Substitutions in a minibinder against NrdH-redoxin

The target was NrdH-redoxin: MSEDHEGVVVHWRPMCPYCMKLRVKLAFTRLRHTRVDIWRDPEAAAFVRSVADGKETVPTVTVAGRALVDPSLRQLRETIEAHAPHLLSRT

The starting binder, and first reference, was: SNMSPSDAMYVFHMNAVNEMEGEEGVIAKAFLKKLHKMKTKEEKYAFVKEFAAKREYPEPSVEELNMIVDAQ

A model of the two together, with the target as the first chain:
């Protein structure tokens, strides 16, 4: 499960404008992240459904065992500050 | 109007970074304006990589470079 992973994981799909907006914003931060295309990964799609009321709602971001459905950059940083603050350190 | 795919991508990216607060937003907007003025994909890729290195952002993957640089 992706929750073992302390890093930031962005669950996204093609043709998702909100996903692309978040990814663009993350590109202008020092915050490392990985990406999972749920259209290409059935297990990831099932995971998103488990945290988003049975829907494949994206973007859905996981970090430190927590799932954020359609988060703002501020919400993501607040969650990291509370639960995985080492991810906010430089490089 | 008769917006090229490159101009449409630029507008989309500007719209996204306008949601960013503080200096990050200012820096992102300035970067995108400079990037949009460049003529070749080679120049744009080099600029993105150099900018990321200077800012200590994670090194962009090929996918991220394409996302930021590609015009459709």
């Amino acid at each position: 499960m992706s929750e073992d992973h302390e890093g930031v994981v962005v669950h996204w799909r093609p043709m998702c404008p909100y996903c692309m907006k978040l990814r663009v914003k993350l590109a202008f931060t020092r915050l490392r992240h990985t990406r999972v295309d749920i259209w290409r990964d059935p297990e990831a799609a099932a995971f998103v459904r488990s945290v988003a009321d049975g829907k494949e709602t994206v973007p859905t971001v996981t970090v430190a065992g927590r799932a954020l459905v359609d988060p703002s950059l501020r919400q993501l940083r607040e969650t990291i500050e509370a639960h995985a603050p080492h991810l906010l350190s430089r490089t | 109007s008769n917006m090229s795919p490159s101009d449409a991508m630029y507008v989309f990216h500007m719209n996204a970074v306008n949601e960013m607060e503080g200096e990050e937003g200012v820096i992102a907007k300035a970067f995108l304006k400079k990037l949009h003025k460049m003529k070749t994909k080679e120049e744009k890729y080099a600029f993105v990589k150099e900018f990321a290195a200077k800012r200590e952002y994670p090194e962009p993957s090929v996918e991220e470079l394409n996302m930021i640089v590609d015009a459709q």

All structures and changes in binding reported here were computed; none was measured.

1. The V17L+E19R+E63R variant was predicted to associate far less readily than the reference. In the reference, binder V17 lay against target F28, E19 formed salt bridges with target K21 and K25, and E63 paired with target R23. The variant could not be placed reliably on the target. Putting arginines opposite basic residues probably turned attraction into repulsion, although no single substitution could be blamed.

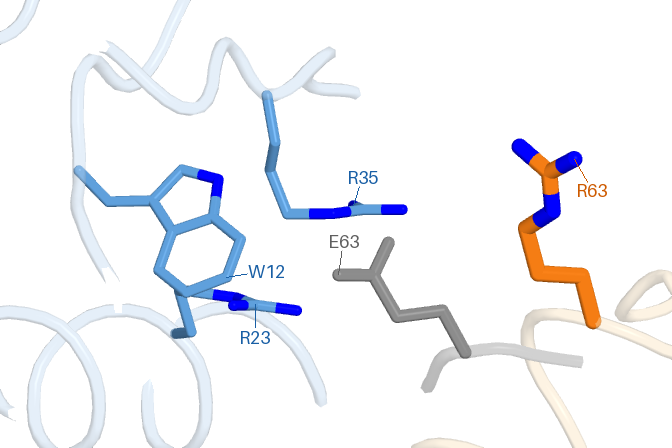
E63R laid onto the reference pose, with the old side chain in gray, the new one in orange and target W12, R23 and R35 in blue. Throughout, dashed lines are the polar contacts of just the one model drawn; a bond that most other predictions lack is treated as absent in the text.

2. M20W greatly weakened predicted binding. The binder's methionine, in the loop after helix 1, had rested on target K25 and F28, and with tryptophan no dependable complex emerged. A flexible, unbranched side chain may have fitted between these residues in a way that a rigid indole could not.

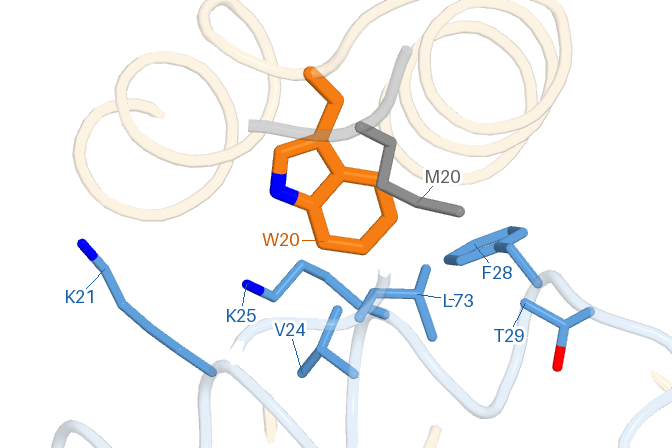
M20W overlaid on the reference pose, near target K25, F28, T29 and L73.

3. The A16D variant was modelled as a weaker binder than the reference. A16, in binder helix 1, had touched target K21 and V24. Aspartate gained a salt bridge to K21 but lost V24, and the binder shifted: its F12 and H13 lost their contacts, while its M9 and Y10 met target P17. The new ion pair apparently did not repay the disturbed nonpolar packing.

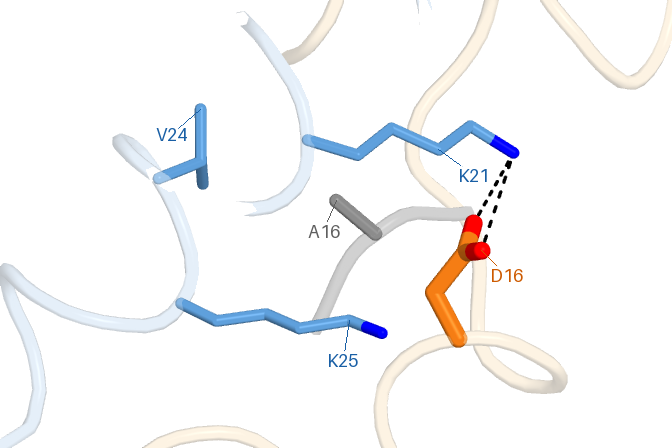
A16D beside target K21, V24 and K25.

4. The E24F variant was expected to show much weaker binding than the reference. E24, in binder helix 2, had formed a salt bridge with target R77, and the variant had no trustworthy bound arrangement. Loss of the charge, the bulk of the ring, or both could have been responsible.

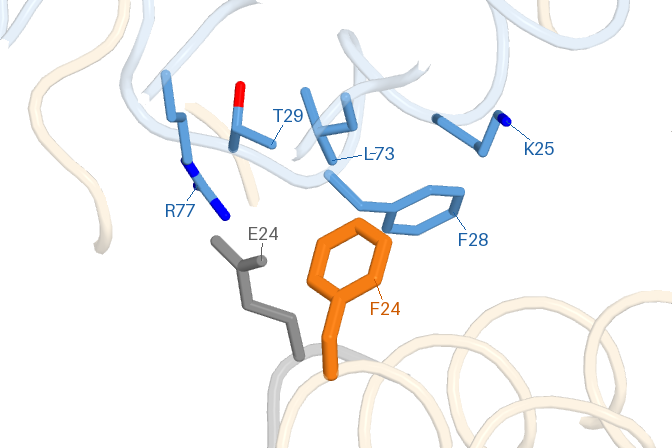
E24F superimposed on the reference pose, with target K25, F28, L73 and R77.

5. In computed binding, the A28Y variant was severely impaired. Binder A28, in helix 2, was one of several residues surrounding the ring of target F28, along with V17, M20, F31 and F51. No reliable complex was obtained with tyrosine, which plausibly filled the space that the target's ring needed.

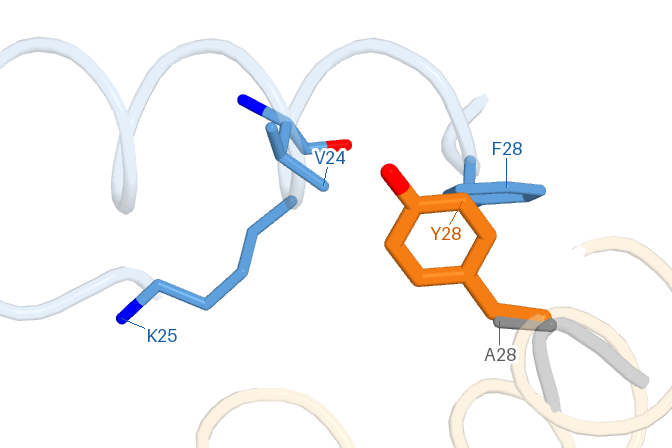
A28Y laid onto the reference pose, facing target V24, K25 and F28.

6. For E19Q, the prediction was that binding went sharply down. Glutamine kept roughly the shape of this helix 1 glutamate but removed the charge that had paired with target K21 and K25, and the binder's placement became uncertain. So large an effect from so modest a substitution suggested that the charge itself mattered.

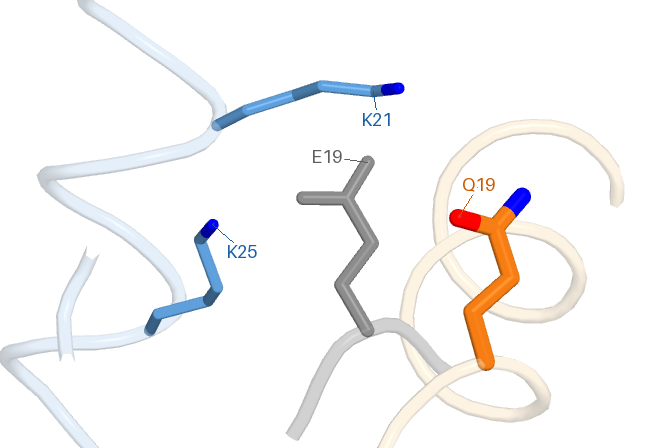
E19Q overlaid on the reference pose, next to target K21 and K25.

7. The M20D+A28M+Y57T variant was predicted to engage the target far less readily than the reference. All three original residues had touched target F28. Binder Y57, in a loop, had also hydrogen-bonded to that residue's backbone and lain along target T29 and R30. No convincing pose remained, perhaps because the pocket around the ring had been altered on several sides at once.

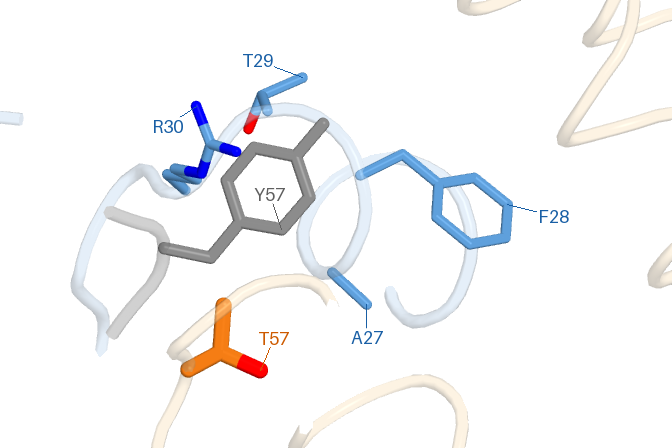
Y57T with target A27, F28, T29 and R30.

8. M20D alone greatly weakened computed binding. Where methionine had covered target K25 and F28, aspartate left the complex poorly defined, so this substitution was damaging even without its companions from trial 7. Despite the nearby lysine, a short, charged side chain seemed a poor replacement for a long nonpolar one beside an aromatic ring.

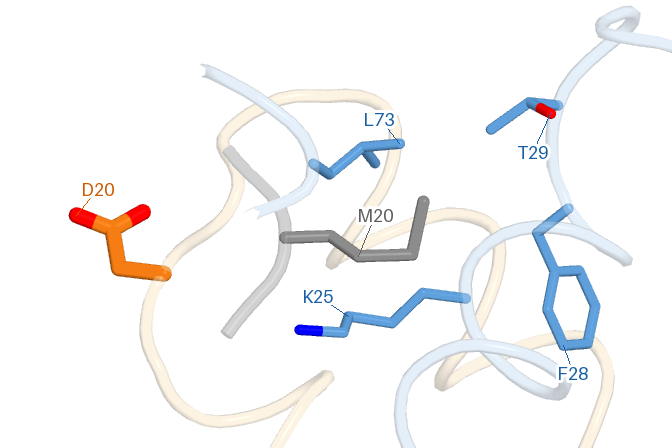
M20D superimposed on the reference pose, among target K25, F28, T29 and L73.

9. The F31Y variant was modelled as a stronger binder than the reference. In binder helix 2, tyrosine lay against target F28 as phenylalanine had. The differences appeared elsewhere: binder E64 gained packing against target R23 and A27, binder L65 reached target A27, and binder H13 drew away from target V24. Closer seating of helix 4 may have helped, but the contacts did not show how the added hydroxyl would cause it. This variant became the reference.

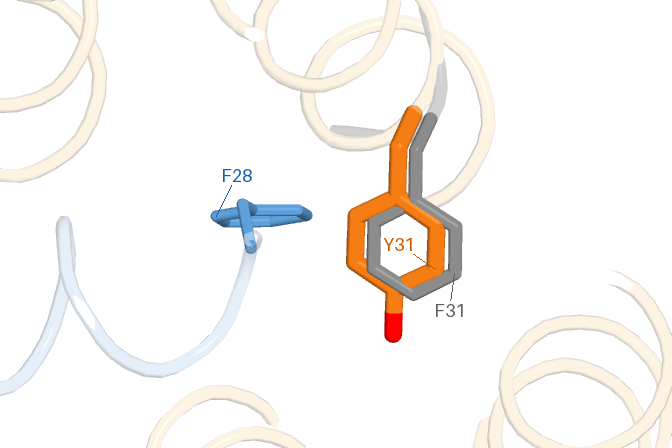
F31Y beside target F28.

10. The Y31F+P60T+S61A variant was expected to show stronger binding than the reference. Position 31 returned to phenylalanine and still met target F28. In binder helix 4, T60 kept the proline's contact with target H33 but not its backbone hydrogen bond to target R35. A61 stayed against target A27, giving up the serine's hydrogen bonds to the backbone of target A27 and T29. Meanwhile, binder E64 gained a hydrogen bond to H33 and packing against R35, so a better fit at E64 may have outweighed the bonds surrendered. This variant became the reference, carrying forward only P60T+S61A relative to the start.

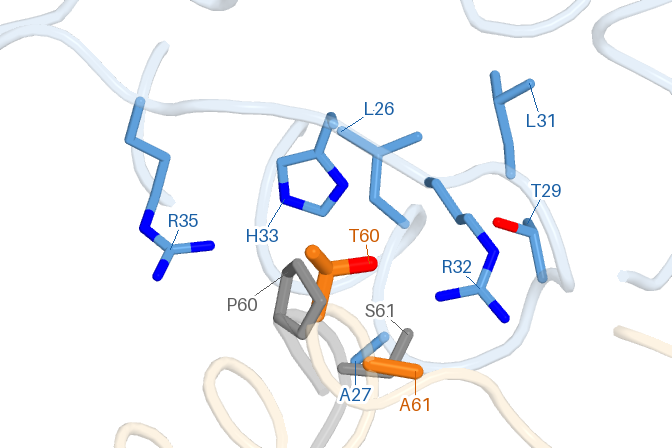
S61A and P60T with target A27, T29, H33 and R35.

11. In predicted binding, the E64Q variant was impaired. Binder E64 had formed salt bridges with target R23 and R35 and a hydrogen bond with target H33. Glutamine still touched R23, A27 and R35 and hydrogen-bonded to R23, but the salt bridges and the H33 contact were gone. The site between the arginines appeared to prefer a carboxylate to a neutral amide.

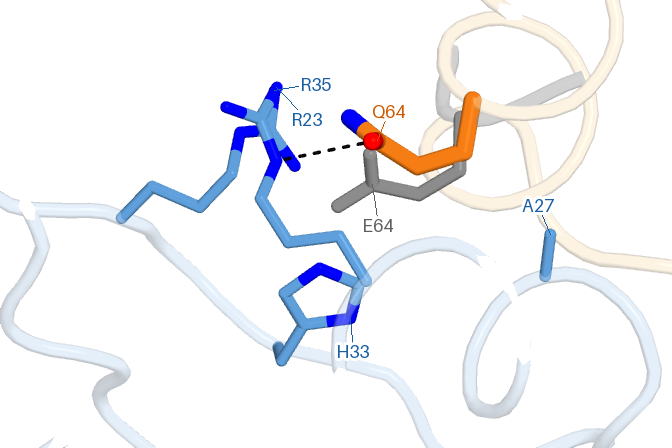
E64Q among target R23, A27, H33 and R35.

12. For A28K+E56W+P58Q, computed binding was far down. Binder A28 had adjoined target F28, while in the loop before helix 4, E56 had only grazed target R30 and P58 had rested on target R30 and R32. The variant could not be positioned with confidence. A long, charged lysine beside the target's ring was a likely cause, in keeping with trial 5, but the loop substitutions may have contributed.

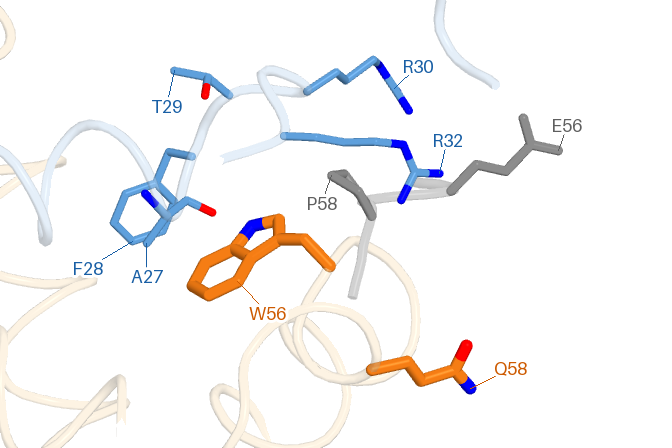
E56W and P58Q laid onto the reference pose, near target F28, R30 and R32.

13. The F12A+E56D+E64R variant was predicted to associate less readily than the reference. F12, in binder helix 1, had covered target P17, M20 and K21, whereas alanine scarcely reached target M20. Position 56 remained at the edge of target R30. R64 hydrogen-bonded to the backbone of target H33 but could not pair with the arginines, and binder E63 lost its salt bridge to target R35. Both reduced packing and reversed charge were plausible costs.

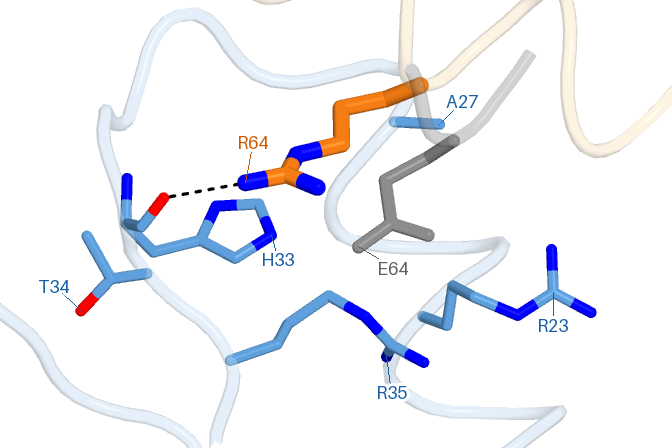
E64R with target R23, A27, H33 and R35.

14. A28F greatly weakened modelled binding. Alanine had sat against target F28, but the binder now adopted a different pose, with its new phenylalanine on target P14, M15 and W39. As with tyrosine, the original interface seemed to have no room for a ring at this position.

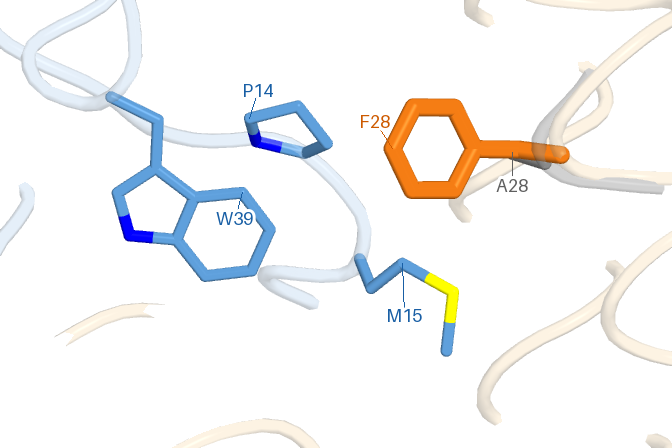
A28F near target P14, M15 and W39, with the reference binder laid onto the new pose.

15. The F12L+H13Y+A16I variant was computed to be a weaker binder than the reference. Along binder helix 1, L12 retained target M20 but lost P17 and K21. Y13 lay on target M20 and V24, where histidine had only brushed V24, and I16 added target K25 to the alanine's contacts. Binder I68, however, parted from target F28. The added contacts apparently did not compensate for those lost.

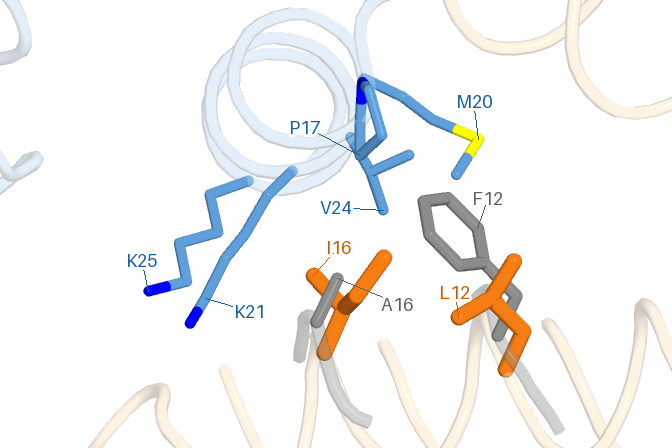
A16I and F12L with target P17, M20, K21, V24 and K25.

16. The M20Q+E24I+M67E variant was expected to show far weaker binding than the reference. Binder Q20 kept target K25 but lost F28, and I24 exchanged the salt bridge to target R77 for packing against target F28 and T29. Position 67, in helix 4, stayed marginal to target R23. Binder V17, E19 and E21 also lost their respective links to target F28, K21 and R74. The result agreed with the earlier sensitivity of positions 20 and 24, without separating their effects.

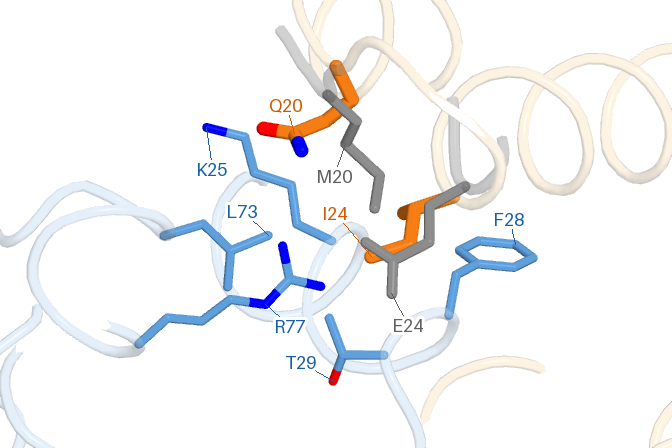
E24I and M20Q near target K25, F28, T29 and R77.

17. In modelled binding, the A16W+E24D+E63W variant was heavily impaired. W16 reached target M20 as well as K21 and V24, but binder F12 lost its hold on target P17, M20 and K21, as though crowded out by the indole. D24 preserved the salt bridge to target R77 and touched target F28, while W63 replaced a salt bridge to target R35 with simple packing. Displacement of F12 and loss of that ion pair could each have mattered.

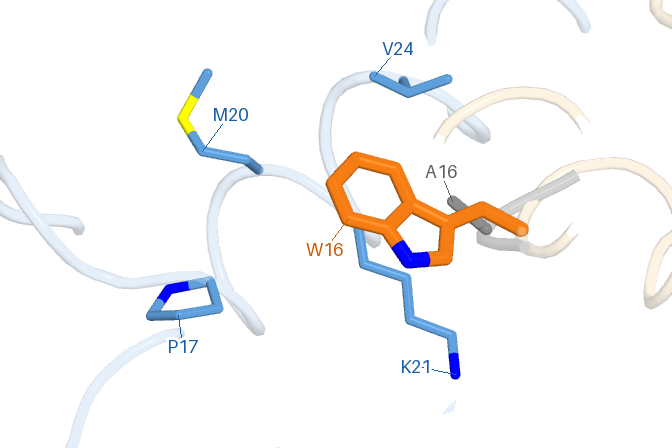
A16W beside target P17, M20, K21 and V24.

18. For E56G+T60V+E64K, the prediction was that binding went down. Position 56 still only skimmed target R30, and V60 lost the threonine's steady contact with target H33. K64 hydrogen-bonded to the backbone of target L26, T29 and L31 instead of pairing with target R23 and R35. Binder Y57 left target F28, and binder P58 left target R30 and R32. As in trial 13, backbone hydrogen bonds seemed an inadequate exchange for the glutamate's salt bridges, though neither trial isolated that substitution.

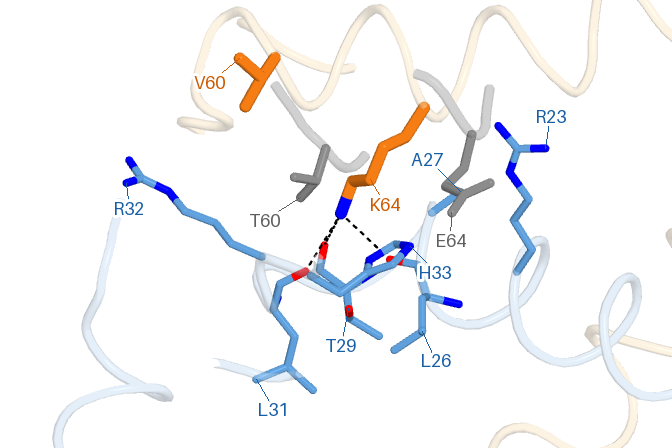
E64K and T60V with target R23, L26, T29, L31 and H33.

The best design of the series was that of trial 10, which differed from the start by P60T+S61A and was predicted to bind far more strongly, with a confidently modelled interface. Its sequence was: SNMSPSDAMYVFHMNAVNEMEGEEGVIAKAFLKKLHKMKTKEEKYAFVKEFAAKREYPETAVEELNMIVDAQ

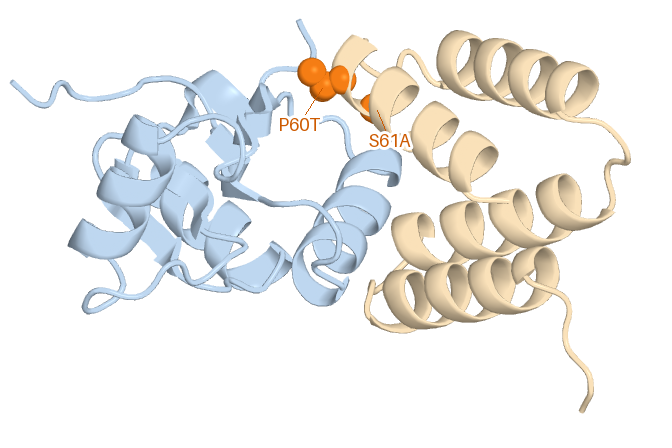
The whole final complex, with the target in pale blue, the binder in pale orange and the side chains introduced by P60T+S61A as orange spheres.

The predictions favored a binder that enclosed target F28 in a largely nonpolar pocket, built here from V17, M20, A28, F31, F51, Y57, L65 and I68. Within it, position 28 did best as a small alanine and position 20 as a flexible methionine, while position 31 accepted either phenylalanine or tyrosine. Alongside, an aromatic F12 and a small A16 suited the target patch of P17, M20, K21 and V24. On helix 4, T60 and A61 were favored as a pair against target H33 and A27, their separate contributions unknown.

Around this core, the predictions favored acidic side chains opposite the target's basic ones: binder E19 against K21 and K25, E24 against R77, and E64 between R23 and R35. Binder E21 and E63 made further salt bridges but were not tested singly. The changes to avoid were neutralizing or reversing these charges, adding bulk at binder position 28 and probably at 16, placing aspartate at 16 or 20, and replacing the methionine at 20 with a rigid tryptophan.